# A nanobody against a Bacteroidota lipocalin-like domain

The starting design is a nanobody (VHH) whose three binding loops, CDR1 to CDR3, sit against strands and neighbouring residues of a lipocalin-like domain-containing protein from Bacteroidota. All structures and binding effects described here are computed, and none is measured.

Target sequence: MTSLSASGATTTVTSGTWKITLYDDSGNNETSDYTSYSFKFEDDGTLKATSGGTTHLGTWSISDDDDSPEDIDLNIFFAAPEKLEELTDDWDILEYTSSQIRLRDVSGGSGETDLLTFELI

Starting nanobody: QVQLAESGGGLVQPGGSLRLSCSASGGDITFNIMGWYRQAPGKQRELVASIFDSPAKVTNYADSVKGRFTISRDNVEKRVYLEMNNLKPEDTAVYYCNAMKLKTKYWGQGTQVTVSS

Here is the predicted structure of the unmutated complex.
Amino acid sequence: MTSLSASGATTTVTSGTWKITLYDDSGNNETSDYTSYSFKFEDDGTLKATSGGTTHLGTWSISDDDDSPEDIDLNIFFAAPEKLEELTDDWDILEYTSSQIRLRDVSGGSGETDLLTFELI
Amino acid sequence: QVQLAESGGGLVQPGGSLRLSCSASGGDITFNIMGWYRQAPGKQRELVASIFDSPAKVTNYADSVKGRFTISRDNVEKRVYLEMNNLKPEDTAVYYCNAMKLKTKYWGQGTQVTVSS
Repeated sequence: MTSLSASGATTTVTSGTWKITLYDDSGNNETSDYTSYSFKFEDDGTLKATSGGTTHLGTWSISDDDDSPEDIDLNIFFAAPEKLEELTDDWDILEYTSSQIRLRDVSGGSGETDLLTFELI
Repeated sequence: QVQLAESGGGLVQPGGSLRLSCSASGGDITFNIMGWYRQAPGKQRELVASIFDSPAKVTNYADSVKGRFTISRDNVEKRVYLEMNNLKPEDTAVYYCNAMKLKTKYWGQGTQVTVSS
């Protein structure tokens, strides 16, 4: 069982290039919309999403909760295109390994759950 | 509550320069990204330039404006600027300030830029 930490999560996400293997939007599996994308989390906070030779830029950061230090968020922001914009959120990190990062977001308004998993390429 | 206000548009000759400014007011105004879009008559609104609120201050530019336009941001005064140099008639459009906080988007009313001899 790996203890979650901001530094461990940072080391993990910056260690390579990632693909999405699960995106569930409130029970709607949309993973197939992301099969062409690879993701690189750069040390300077830049998030690069590349598909078909085109690279889109966004940002990422990792934050923890002072009251619950095991509550680690992977914050993702993309302005465009629409399918990348949909990934914008404060994602709760459920777990990470050297090859997998499992994320969850729970909507405060509806209580619906979104799931997002990255796997190392 | 959040309001964006553009200024600096006008009529300019080809090859000329303009500087657009956008100020944000109202509420908590820490934005993930600010930028400029433009819309010419009969065309879709398109991204011109954007700048992230990140340590790297990552910028994006439309291919048609690279090398001619420069976006910058003043976090103390809560403003974003677009320096437009070597203007061409095809740059004629209404220019809109845009800002985003997570999934919420804010738009200004627009300022007209006309490049004509």

Numbering runs sequentially along each chain and follows no antibody scheme. In CDR1, N32 rests on target F77. In CDR2, F52 covers target G58, T59 and F77, A56 meets target D44, and V58 lies against target T46 and L57. In CDR3, K105 forms a salt bridge with target E85. Each variant is made from the best design so far, called the template.

## The strand surface around target F77

Q: What does I33M do in CDR1?

A: Predicted affinity rises. Isoleucine only grazes target F77 and A79, whereas methionine settles against F77, probably because its longer, unbranched chain reaches the ring more easily. CDR3 gains contacts too: L102 meets target T88, and K103 lies against target E86 and hydrogen-bonds to its backbone. This variant becomes the template.

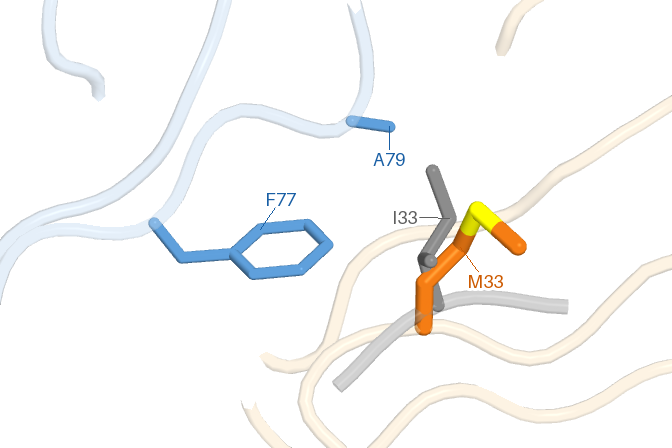
I33M beside target F77 and A79, with the old side chain in gray, the new one in orange and target residues in blue. In every panel, a dashed line is a polar contact in that particular model; only those that persist from model to model count as bonds in the text.

Q: How does N32E/S54N/L102I, with one replacement in each loop, fare?

A: It is predicted to be harmful. E32 still rests on target F77, but N54 trades serine's packing on target T59 for glancing contacts. I102 adds target N75 and D89 to T88, while binder K103 leaves target E86 and T88 for salt bridges with D89 and D90. These gains evidently do not compensate, and the cost cannot be assigned to one replacement. The template stays.

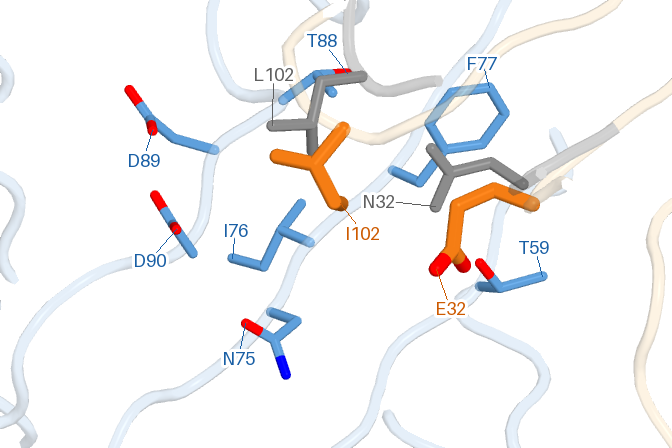
L102I and N32E among target T59, N75, F77, T88, D89 and D90.

Q: What comes of F52L/M100R, in CDR2 and CDR3?

A: The pair is predicted to be helpful. Leucine covers the same target residues as phenylalanine: L57, G58, T59 and F77. Arginine gives up methionine's contact with target A79 but keeps F77 and adds a salt bridge to the helix residue E85. Its long stem and positive tip plausibly suit a ring with an acid nearby.

Binder N32 also gains a hydrogen bond to target T59, and M33 reaches target A79, while A56 leaves target D44 and K103 leaves target E86. Both replacements enter the template, their separate contributions unknown.

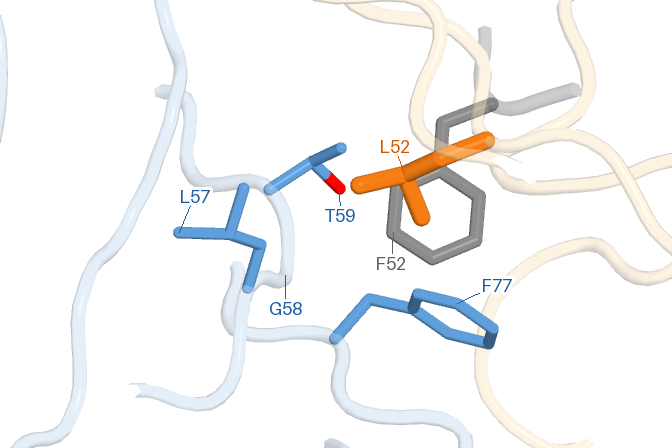
F52L with target L57, G58, T59 and F77.

## The acidic patches at target D44, D89 and D90

Q: What happens with P55E/A56P in CDR2 together with L102F in CDR3?

A: Predicted affinity falls sharply. Proline's packing on target D44 gives way to a backbone hydrogen bond from E55, and P56 now leans on D44. F102 keeps leucine's contacts with target T88, D89 and D90 and adds N75, but binder N32 loses its hydrogen bond to target T59. That loss, or placing an acid beside D44, may be responsible. The variant is dropped.

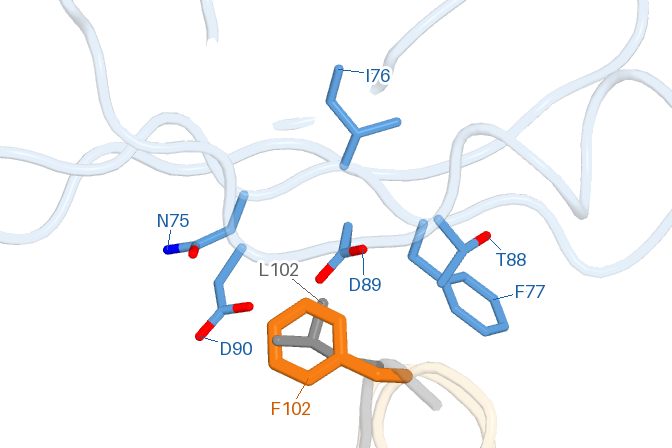
L102F with target N75, F77, T88, D89 and D90.

Q: And L102A/K103N, within CDR3?

A: This is predicted to be very harmful. In the template, L102 lies across target T88, D89 and D90, while K103 touches T88 and pairs with the charge of D89. The variant has no reliable placement on the target, so its contacts are unknown. Shortening both side chains and removing the positive charge probably costs CDR3 its hold. Neither replacement is kept.

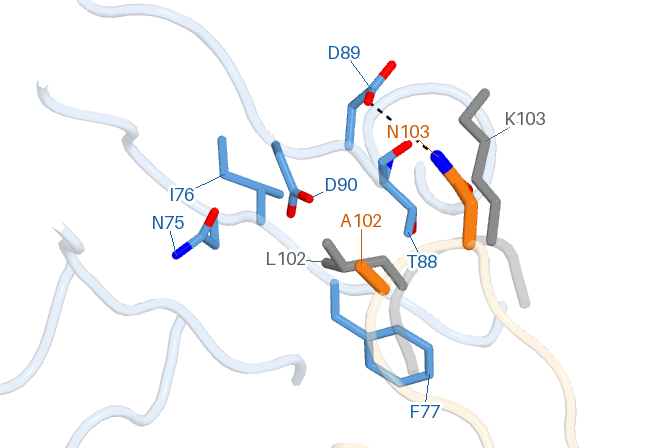
L102A/K103N near target N75, T88, D89 and D90.

## CDR1 and CDR2 along target L57 to T59

Q: What is the effect of M33I/L52F/D53N, which includes two returns to starting residues?

A: Predicted affinity falls a long way. I33 keeps target F77 but loses A79, and F52 keeps target G58 and T59 but loses L57 and F77. N53 gives up a faint contact with target T59, and the hydrogen bond from binder N32 disappears. Thinner packing around F77 is a plausible cause, and the template is unchanged.

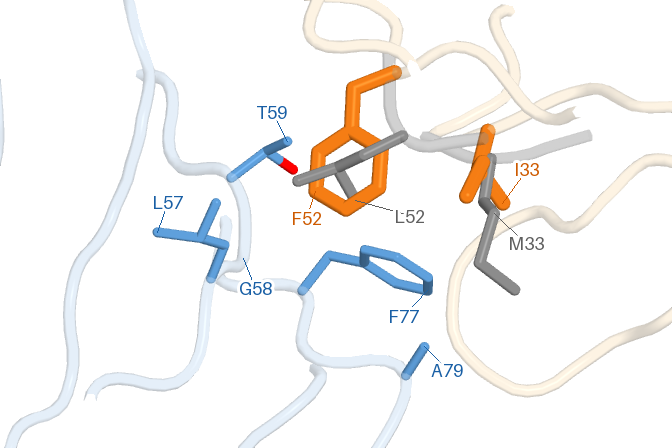
L52F and M33I with target L57, G58, T59, F77 and A79.

Q: What does S54D do by itself in CDR2?

A: It is predicted to be strongly harmful on this template. Serine only brushes target T46 and T59, and aspartate makes no lasting contact. So small a change in contacts does not explain so large an effect. Serine stays.

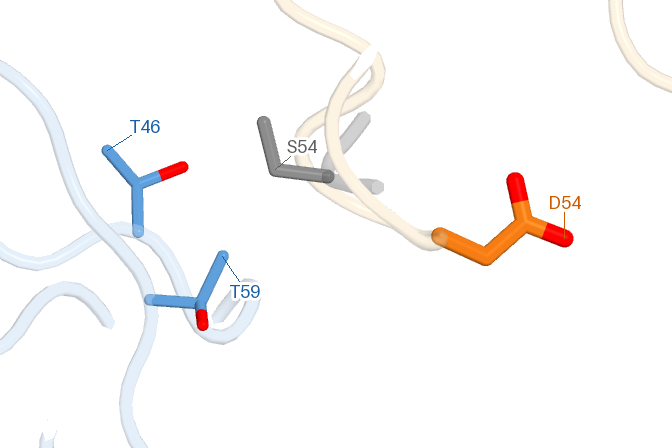
S54D beside target T46 and T59.

Q: How does N32V/L52F/P55F compare with the template?

A: Its predicted affinity is far lower, and it is set aside. Valine cannot make the side-chain hydrogen bond that N32 offers target T59. The phenylalanines add bulk where L52 fits against the target's strands and P55 meets target D44. Any of these could matter, but the variant's position is too uncertain to tell.

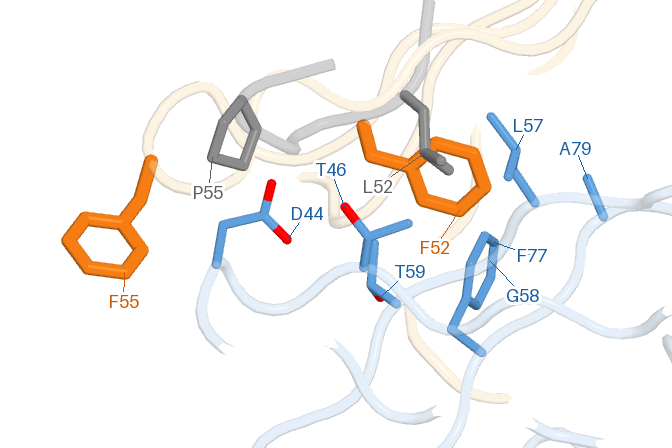
L52F and P55F with target D44, L57, G58, T59 and F77.

Q: What about N32F alone, in CDR1?

A: The replacement is predicted to be very harmful. Asparagine both hydrogen-bonds to target T59 and rests on F77, whereas with phenylalanine no dependable binding arrangement emerges. An aromatic neighbour might seem to invite another ring, but this position appears to need a compact, polar side chain. N32 remains.

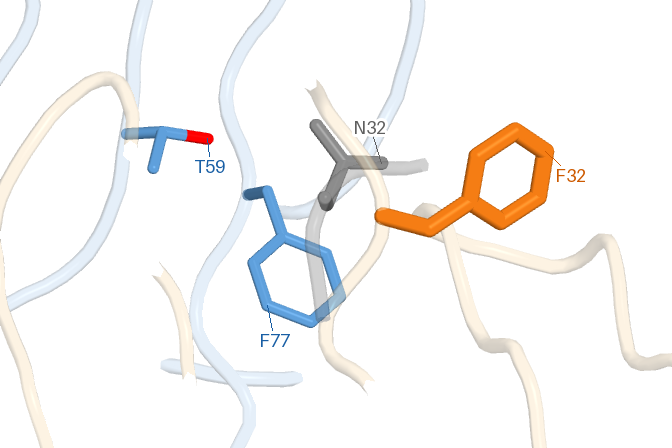
N32F overlaid on the template's pose, with target T59 and F77.

Q: What follows from A56S/K57G/V58H, a run of neighbours in CDR2?

A: Predicted affinity rises. S56 skims target D44 as well as the T46 that alanine brushes, binder position 57 has no stable contact before or after, and H58 lies on target L57 as valine does. These contacts hardly account for the gain, although glycine might let the loop relax. All three replacements join the template.

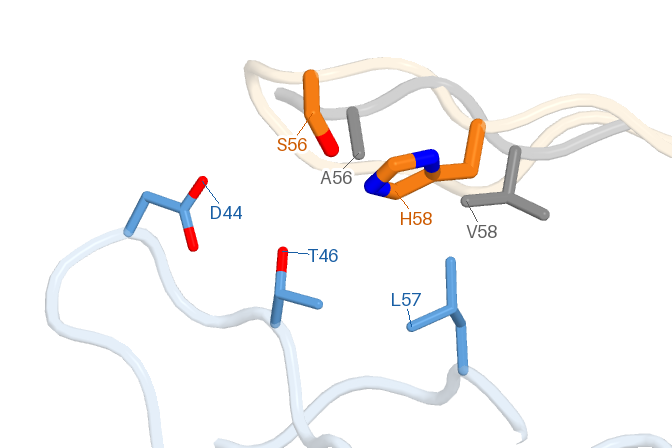
V58H and A56S with target D44, T46 and L57.

## The centre of the interface and its flanks

Q: Where does L52G/R100Q, in CDR2 and CDR3, lead?

A: To a steep fall in predicted affinity. Glycine removes the side chain that covers target L57, G58 and F77, and glutamine lacks the charge that R100 pairs with target E85. The variant cannot be placed with confidence, so lost packing and a lost salt bridge are only likely explanations. The template stands.

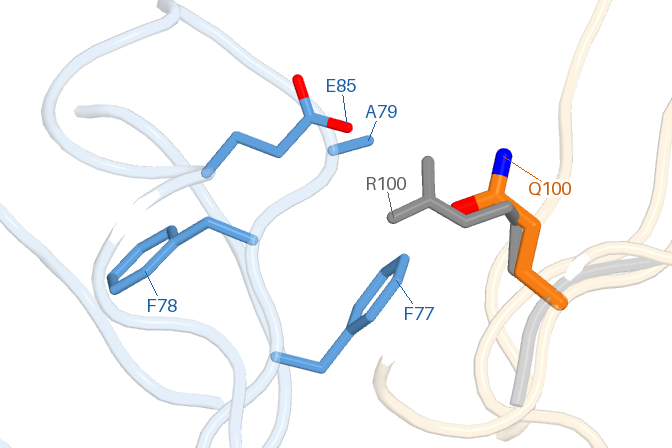
R100Q superimposed on the template's pose, with target F77, F78, A79 and E85.

Q: What does N32W/S56R/H58W do across CDR1 and CDR2?

A: It is predicted to be highly harmful. Larger side chains replace N32 at target T59 and F77, S56 near target D44 and T46, and H58 at target L57. No trustworthy complex results. Given N32F, tryptophan at position 32 may be enough to explain this, leaving the other two replacements unjudged. None is carried forward.

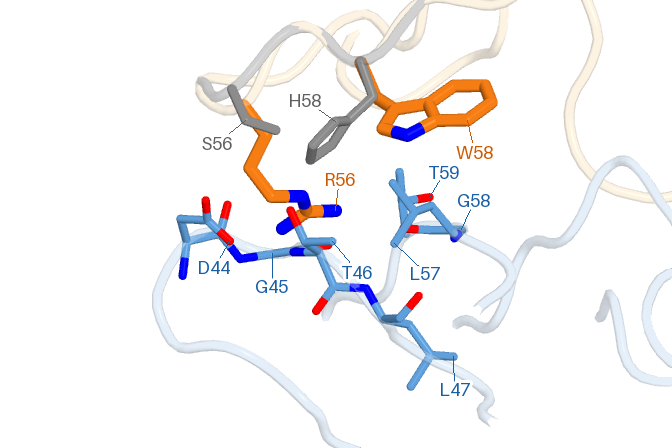
H58W and S56R laid onto the template's pose, with target D44, T46, L57 and T59.

Q: What if M33I/H58V restores the starting residues at these two positions?

A: Predicted affinity falls. V58 contacts target L57 just as histidine does, while I33 holds target F77 but loses A79. This agrees with the earlier gain from I33M alone, though a contribution from position 58 cannot be excluded. The template keeps M33 and H58.

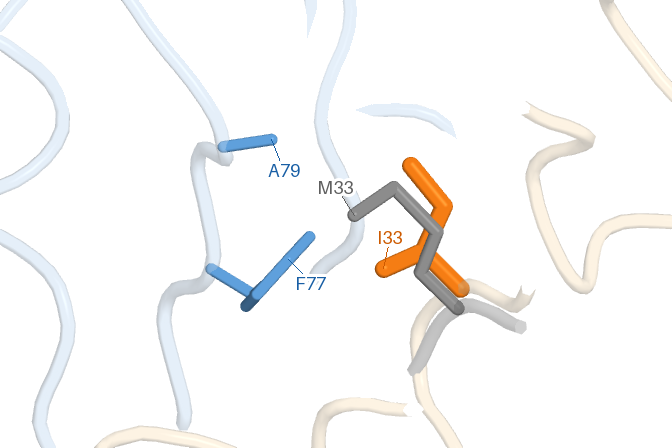
M33I with target F77 and A79.

Q: How does D53Y/P55W/L102W, bringing aromatic rings to CDR2 and CDR3, turn out?

A: The combination is predicted to be very harmful and is not kept. Y53 loses a light touch on target T59, W55 stays on target D44, and W102 exchanges target D90 for N75. Binder S56 gains a hydrogen bond to target T46, which H58 also reaches, but N32 loses its bond to target T59. The bulky rings may shift the binder, adding peripheral contacts at the expense of a central one.

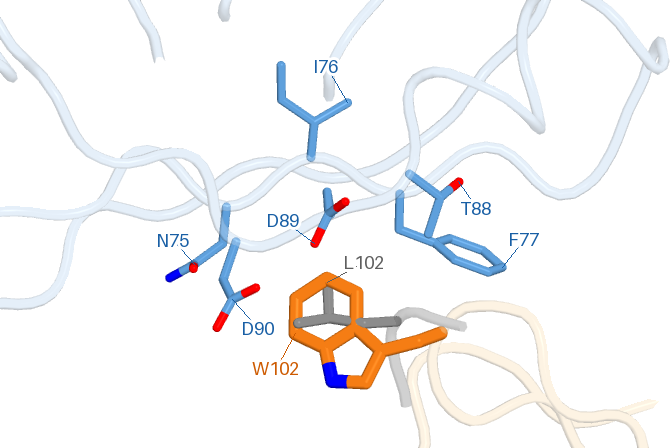
L102W among target N75, F77, T88, D89 and D90.

Q: What results from M33R/S54D/K105R, spread over all three loops?

A: Predicted affinity drops greatly, and the variant has no well-defined position on the target. In the template, M33 packs against target F77 and A79, S54 grazes target T46, and K105 makes no persistent contact. A charge in methionine's nonpolar site is a reasonable suspect, but this variant does not isolate it. The template is retained.

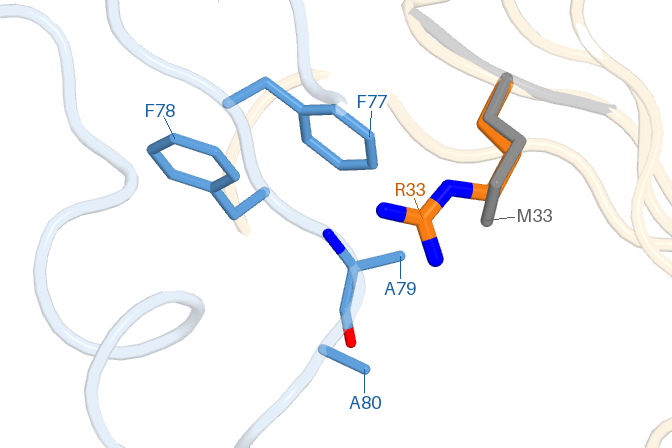
M33R overlaid on the template's pose, with target F77, F78, A79 and A80.

Q: And N32K/L52I/P55A, in CDR1 and CDR2?

A: It is predicted to be severely harmful. Long, charged lysine replaces the asparagine bonded to target T59, isoleucine branches closer to the backbone than the leucine on target L57, G58 and F77, and alanine offers target D44 less surface than proline. The modelled complex is too uncertain to show which matters most. The variant is discarded.

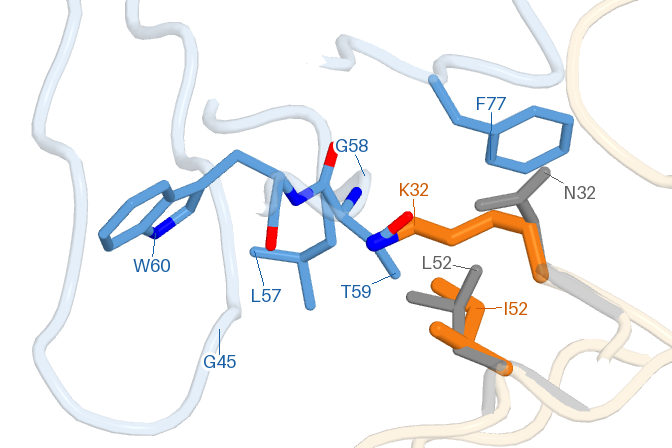
L52I and N32K superimposed on the template's pose, with target L57, G58, T59 and F77.

Q: What does S54D do now that the template carries A56S/K57G/V58H?

A: Here it is predicted to be harmless, with no clear gain. Serine brushes target T46, and aspartate brushes T46 and T59. The contrast with its earlier large cost suggests that the effect depends on the neighbouring loop residues, though these faint contacts do not show how. The template keeps serine.

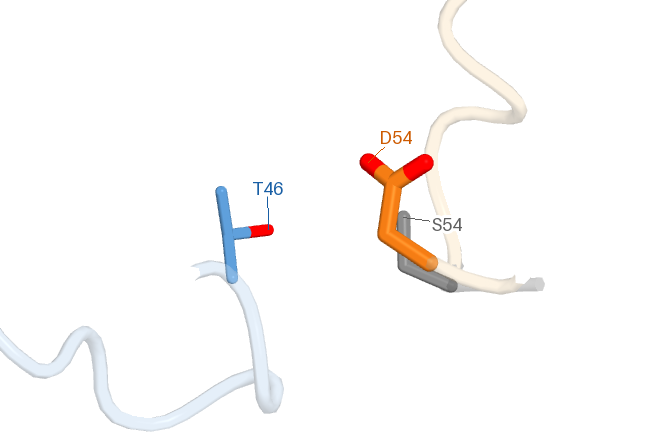
S54D beside target T46.

## The whole interface

The best design carries I33M/F52L/A56S/K57G/V58H/M100R. Its predicted affinity is far above that of the starting design, and its modelled interface is moderately confident.

Final nanobody: QVQLAESGGGLVQPGGSLRLSCSASGGDITFNMMGWYRQAPGKQRELVASILDSPSGHTNYADSVKGRFTISRDNVEKRVYLEMNNLKPEDTAVYYCNARKLKTKYWGQGTQVTVSS

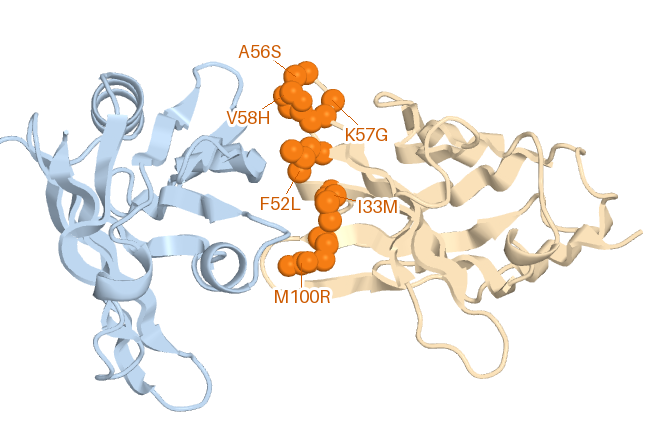
The whole final complex, with the target in pale blue, the binder in pale orange and side chains that differ from the start as orange spheres.

The predictions favor a binder that surrounds target F77 using positions 32, 33, 52 and 100. Position 32 suits a compact asparagine that also hydrogen-bonds to target T59, and every variant that replaces it or loses that bond fares worse. Position 33 suits flexible, nonpolar methionine reaching target F77 and A79. Leucine at 52, lying along the strands, and arginine at 100, paired with target E85, are favored together.

Around that centre, the favored design has P55 on target D44, H58 on target L57, and L102 and K103 on the stretch from target T88 to D90. Support for these comes only from combined replacements, so it is less specific.

The predictions argue against a bulky ring at position 32 and, less directly, against a charge at 32 or 33, large aromatics at 55 and 102, and shortening the pairs at 52 and 100 or at 102 and 103. Extra contacts at the edge bring no predicted benefit in the variants that also lose the hydrogen bond to target T59.